Designing a nanobody against a DUF5640 domain-containing protein

The target is a DUF5640 domain-containing protein from Neptunitalea chrysea: MKKSIKYFCLIVMILIFRQGFSQQTTLQSFKAEIVGVWQSDEDAKYIIEFTDNGNRIDKYLGYSDTEYTYELTTGCDFEVVDGEDVKDIFLKTYENGSDSTCDIINNISTNNTLTTLSITGSNGKLYLFTKQ

The starting binder is a nanobody of 120 residues: QVQLQESGGGLVQAGGSLRLSCAASGSISNINANGWYRQAPGKQRELLASINKGGNTNYADSVKDRFTISRDNAKNTVYLQINSLKPEDTAVYYCNSLLFEDRLAPEEYWGQGTQVTVSS

Residues are numbered sequentially along each chain, without an antibody numbering scheme. All structures and changes in affinity here come from computation, and none has been measured in an experiment.

The site spans several target strands and their loops. At the start, the nanobody's CDR3 lies across the strands, meeting the target's Y46, R56, E95, I119, Y127 and F129 and reaching the loop at S122 and N123. Another target loop, from Y60 to D65, faces the CDRs and the framework residues Y37 and L47. Each design is made from, and compared with, the best one so far, called the template. Mutations are always in the binder.

What happens when CDR3 takes R103G and P106A together? Predicted affinity stays about level, and the template is unchanged. The binder's R103 forms a salt bridge with the target's E95 and lies against Y68. Glycine loses both but keeps the backbone hydrogen bonds to the target's Y46 and R56. At 106, alanine retains the proline's contact with the target's Y60, though not with D43 or Y46. Either these losses cost little here, or one mutation offsets the other.

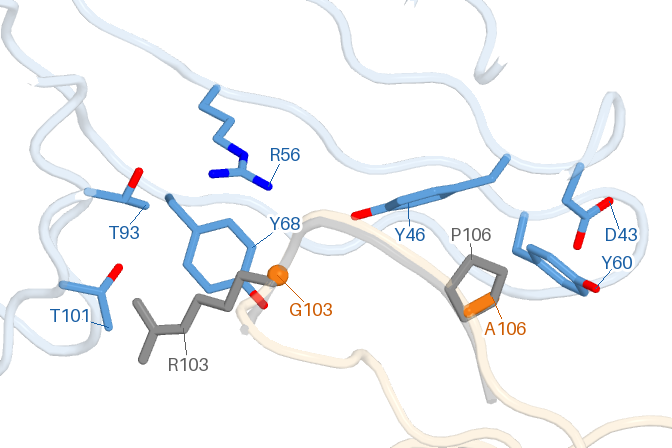
R103G and P106A near the target's Y46, R56, Y60 and Y68, with old side chains in gray, new ones in orange and target residues in blue. Here and below, any dashes link polar atoms that lie close in one sampled model; the text counts only contacts that most of the models share.

And if P106A is paired with E108L? Predicted affinity rises, and this design becomes the template. A106 rests against the target's Y46 and Y60, while L108 gives up the glutamate's hydrogen bond to Y60 but still touches that residue. A nonpolar side chain may suit the aromatic ring, and removing a negative charge may help on this acidic target. Elsewhere, the binder's K53 gains a salt bridge to the target's E95, and the binder's D102 moves clear of the like-charged target D103. Neither mutation can take the credit alone.

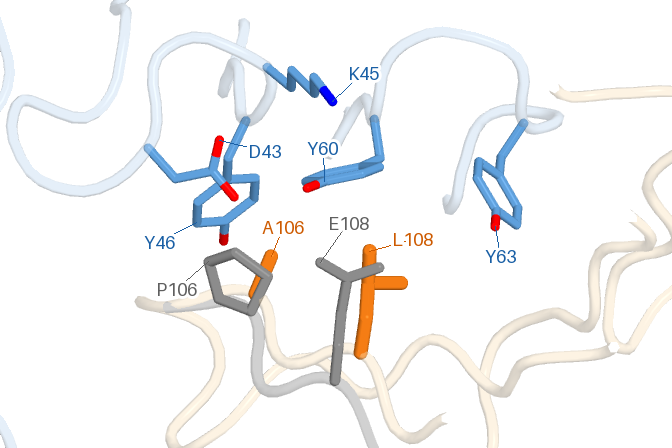
P106A and E108L beside the target's D43, Y46, Y60 and Y63.

What does N56H do in CDR2? It lowers predicted affinity and is set aside. Asparagine and histidine both only graze the target's S64, so the contacts do not explain the fall.

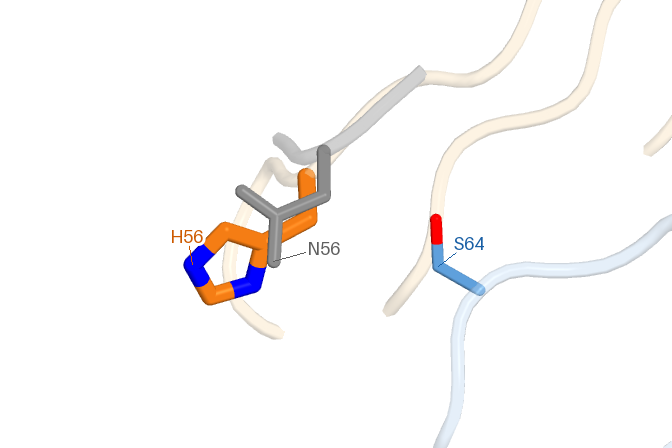
N56H next to the target's S64.

How does the binder respond to N32K in CDR1 with S50N in CDR2? Predicted affinity falls, so the template stands. N32 only brushes the target's T66 and Y68, whereas lysine reaches E95 to form a salt bridge. N50, like serine, touches the target's Y63 and hydrogen-bonds to the backbone of G62. The cause of the fall is unclear, but an added salt bridge evidently does not guarantee a gain.

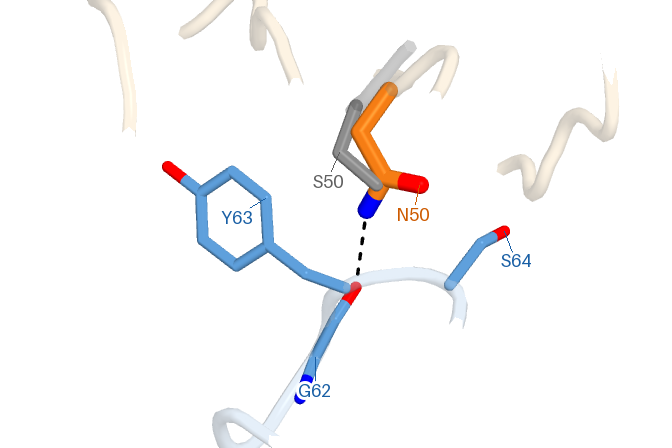
S50N beside the target's G62, Y63 and S64.

What follows from G35E in CDR1? Predicted affinity drops sharply, and glycine stays. Where glycine makes almost no contact, glutamate presses against the target's Y63 and hydrogen-bonds to it. However, the binder's Y37 loses its own hydrogen bond to Y63, and L47 and S50 lose their hold on the target's G62. A long, charged side chain probably disrupts the fit around this loop.

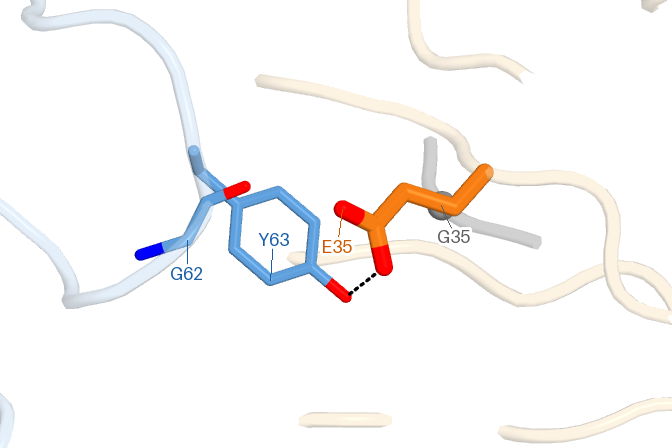
G35E with the target's G62 and Y63.

How does S50N fare alongside N52D? The pair brings a large fall in predicted affinity and is discarded. N50 again keeps the serine's contacts. D52 still touches the target's S64 but loses the asparagine's hydrogen bond to the backbone of D65. Aspartate lacks the amide that donates such a bond, and it places a negative charge near an acidic residue. That may explain some of the fall, although S50N could contribute too.

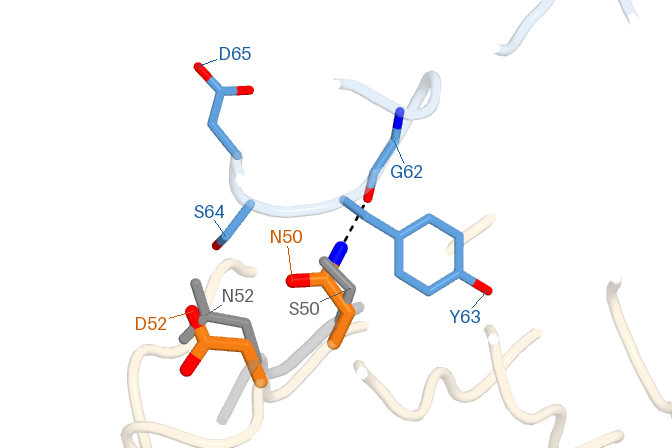
S50N and N52D along the target loop from G62 to D65.

What is the effect of L98Y and A105L in CDR3? Predicted affinity falls a long way, and neither is kept. Y98 meets the target's Y60 and Y63, as leucine does. L105 touches the target's E42 in place of the alanine's partner, Y127, and the binder's D102 loses its hydrogen bonds to the target's N123 and Y127. The added bulk at either position may push CDR3 out of place.

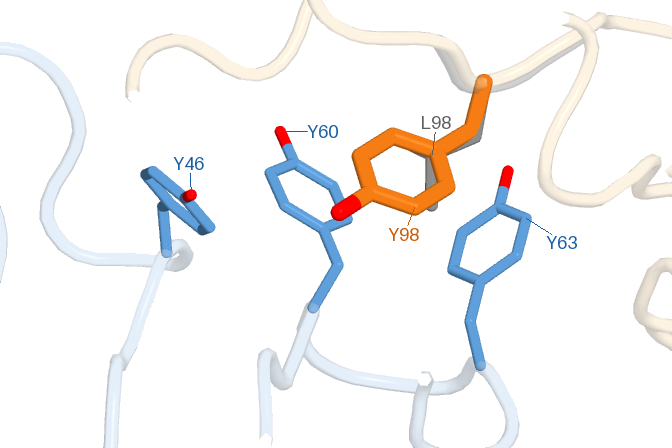
L98Y among the target's Y46, Y60 and Y63.

What if K53Y joins N56H in CDR2? Predicted affinity goes down, leaving the template as it is. Tyrosine gives up the lysine's salt bridge to the target's E95 and finds no lasting partner, while the backbone of H56 hydrogen-bonds to the target's S64. Since N56H is unfavorable by itself, the fall cannot be pinned on the lost salt bridge.

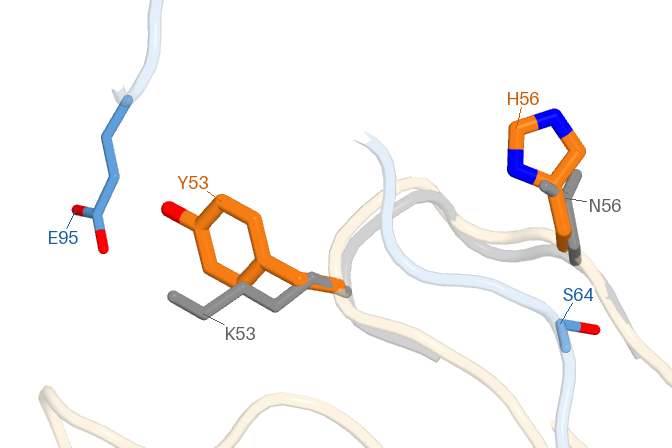
K53Y and N56H with the target's S64 and E95.

Where do L99V and D102R take the design? Predicted affinity rises, and both mutations enter the template. Neither leucine nor valine at 99 holds a steady contact with the target. At 102, arginine replaces the aspartate's hydrogen bonds to the target's N123 and Y127 with one to S122, and still lies against N123. The binder's Y37 also settles against the target's Y63, and R103 against T93. Reversing the charge plausibly suits the acidic surface, though V99 might help by shaping CDR3.

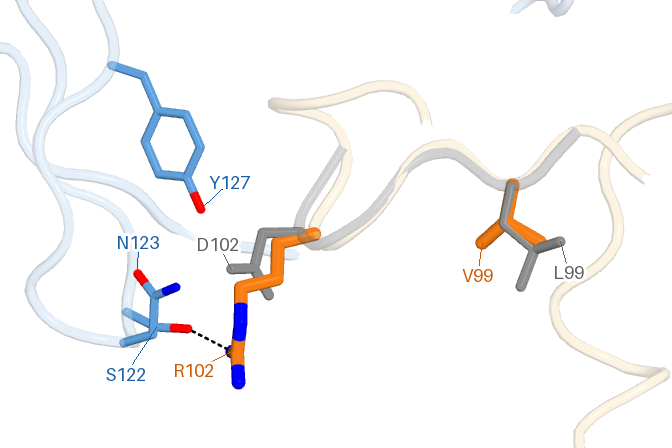
L99V and D102R, shown with the target's S122, N123 and Y127.

What comes of combining S50R with R102H? There is a steep fall in predicted affinity, and the template holds. R50 keeps the serine's contacts with the target's G62 and Y63, but the binder's Y37 loses touch with Y63, and N32 loses a hydrogen bond to the target's Y68. H102 hydrogen-bonds to the target's N123 instead of S122. Crowding by arginine at 50 may be responsible, as may the loss of a full positive charge at 102.

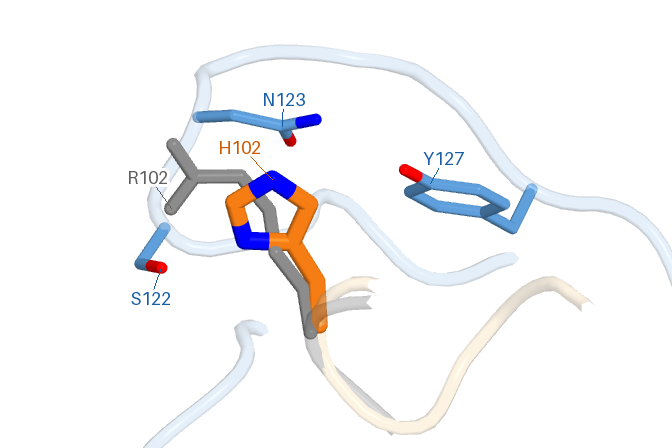
R102H near the target's S122, N123 and Y127.

How does G35A change things? It raises predicted affinity and is carried into the template. Alanine's methyl group rests against the target's Y63, which glycine scarcely reaches. As the only mutation in this design, it earns the credit. Taken with G35E, this suggests a small gap that a methyl can fill but that cannot accommodate a long, charged side chain without disturbing its neighbors.

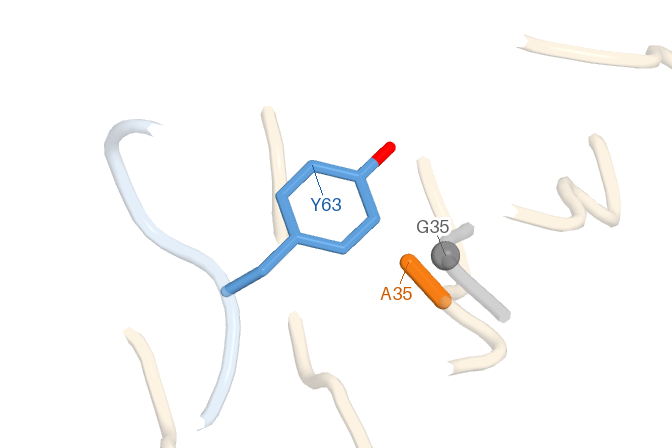
G35A against the target's Y63.

What do L98A and F100L do in CDR3? Together they cut predicted affinity heavily and are rejected. A98 keeps the target's Y63 but no longer reaches Y60. F100 spreads across the target's Y46, D58, Y60 and T66, of which leucine retains only Y60. The binder's R102 also leaves the target's S122 and N123, and the binder's E101 comes close to the like-charged target E95. The smaller side chains probably leave this aromatic patch poorly covered.

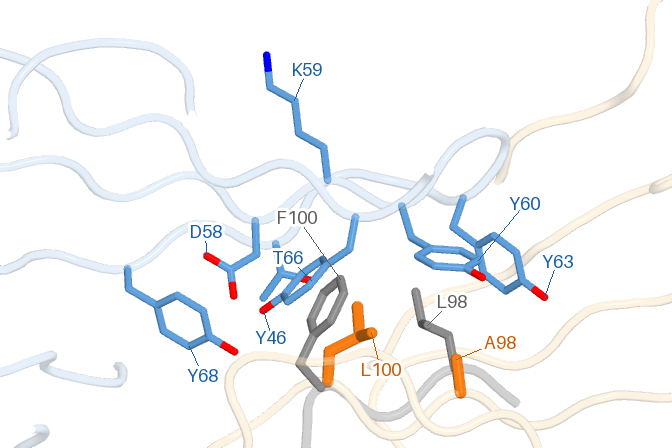
L98A and F100L with the target's Y46, D58, Y60, Y63 and T66.

And what about L98I with L104M? Predicted affinity falls substantially, so both leucines remain. I98 touches the same target tyrosines, Y60 and Y63. M104 keeps the target's I119, Y127 and F129, leaves D103 and extends to I48 and L91. Meanwhile the binder's R102 shifts from the target's S122 and N123 to T101, and R103 loses its backbone hydrogen bond to the target's Y46. Both swaps preserve hydrophobic character, so side-chain shape may matter for seating CDR3.

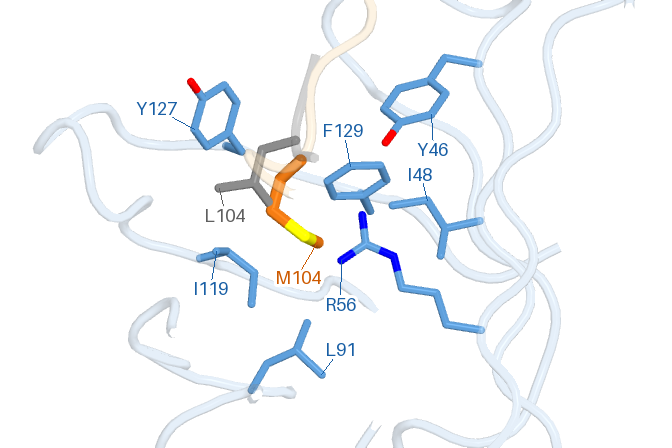
L104M among the target's I48, L91, I119, Y127 and F129.

How does the design respond to R102N and R103G? Predicted affinity is much lower, and the arginines stay. N102 touches the target's N123 but lacks the hydrogen bond to S122. In this template, R103 forms salt bridges with the target's E95 and D99 and lies along Y68, T93 and T101; glycine keeps only the backbone bonds to Y46 and R56. R103G was tolerated earlier alongside P106A, so the fall may reflect the change at 102, the wider role R103 now has, or the removal of both charges at once.

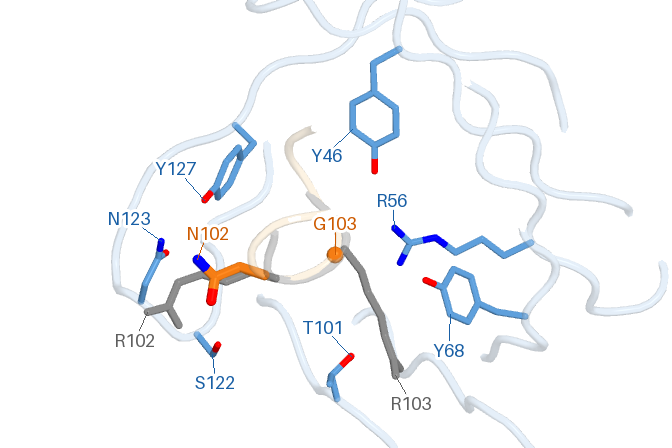
R102N and R103G with the target's Y46, R56, Y68, T101, S122 and N123.

What results from N58L in CDR2 with L104N in CDR3? A large drop in predicted affinity rules the pair out. L58 touches the target's Y63 and S64 but loses the backbone hydrogen bond to S64, and the binder's S50 loses its bond to the S64 backbone. N104 hydrogen-bonds to the target's R56 and D103 and stays against Y127 and F129, but no longer reaches I119. Polar bonds may be poor compensation for leucine in this largely hydrophobic pocket, though either mutation could be costly.

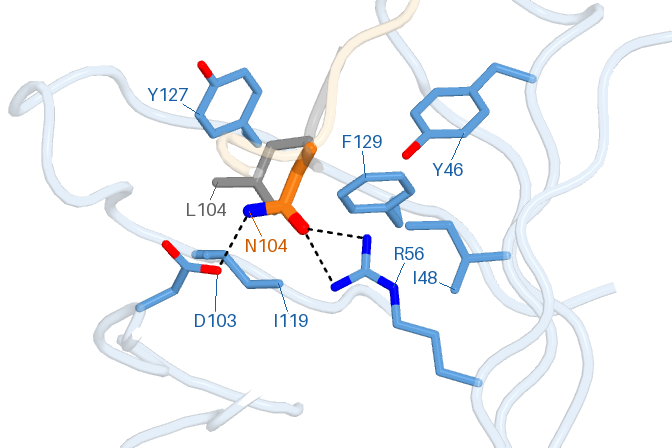
L104N with the target's R56, D103, I119, Y127 and F129.

How do K53R and A106Y compare with the template? Predicted affinity falls far below it, and neither is adopted. R53 keeps the positive charge, yet loses the lysine's salt bridge to the target's E95. Y106 retains the alanine's contacts with the target's Y46 and Y60 and adds a hydrogen bond to D58, but the binder's N32, S50 and R102 all lose hydrogen bonds. Such scattered losses hint that the binder shifts, perhaps to make room for the ring.

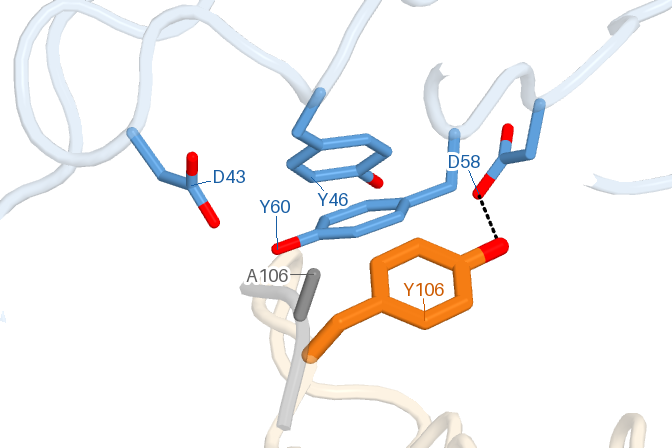
A106Y near the target's D43, Y46, D58 and Y60.

What happens with N56S and L98D? Predicted affinity falls sharply, and the template is retained. In the template, N56 makes a backbone hydrogen bond to the target's S64, and L98 sits against Y60 and Y63. The mutant cannot be placed reliably on the target, so its contacts are unknown. A charged aspartate between the tyrosine rings is a plausible cause, but N56S is not tested alone.

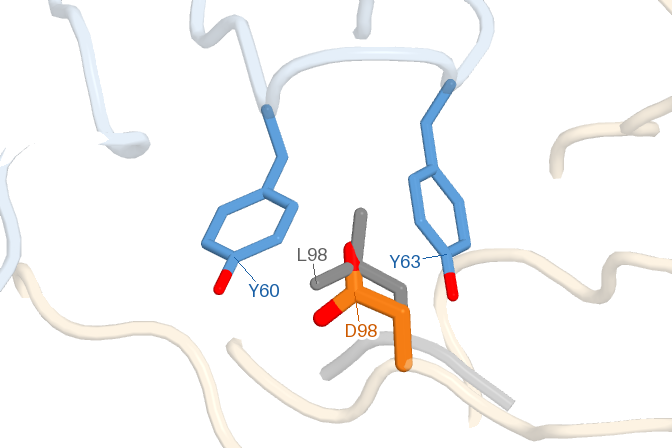
L98D with the target's Y60 and Y63.

The best design carries G35A, L99V, D102R, P106A and E108L. Its interface is modelled with confidence, and its predicted affinity is far above that of the starting binder. Its sequence is: QVQLQESGGGLVQAGGSLRLSCAASGSISNINANAWYRQAPGKQRELLASINKGGNTNYADSVKDRFTISRDNAKNTVYLQINSLKPEDTAVYYCNSLVFERRLAAELYWGQGTQVTVSS

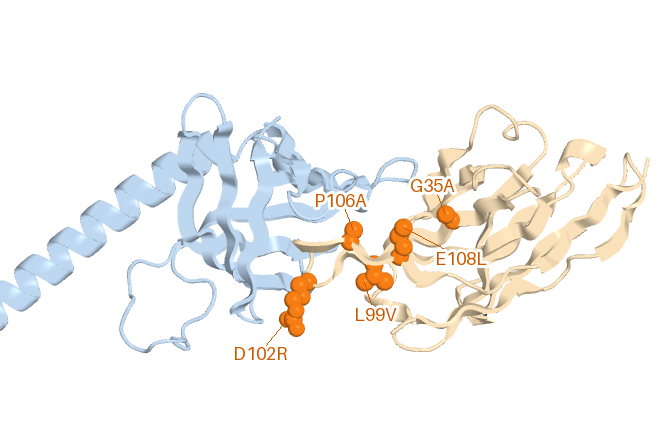
The whole final complex, with the target in pale blue, the binder in pale orange and the side chains that differ from the start as orange spheres.

The predictions favor a binder that fits closely around the target's tyrosines. The target's Y63 is enclosed by the binder's A35, Y37, L47, S50, N96 and L98, and the clearest single gain is the small, nonpolar alanine at 35. The target's Y46 and Y60 suit a hydrophobic cover: leucine at 98 and 108, phenylalanine at 100 and a compact alanine at 106. Leucine at 104 is preferred for the pocket at the target's I119, Y127 and F129.

Around that core, the predictions favor small polar residues, S50, N52, N56 and N58, along the target's S64 and D65. Positive charge is favored at 53 and 103, facing the target's E95 and, for R103, D99, and at 102 beside the target's S122 and N123. The backbone at 103 also anchors CDR3 to the target's Y46 and R56.

The clearest things to avoid are glutamate at 35 and histidine at 56. With less certainty, because these mutations come in pairs, the predictions also disfavor larger side chains at 50, 105 and 106, aspartate at 52, and replacements for L98, F100 or L104. A new hydrogen bond or salt bridge is best judged together with the contacts it displaces.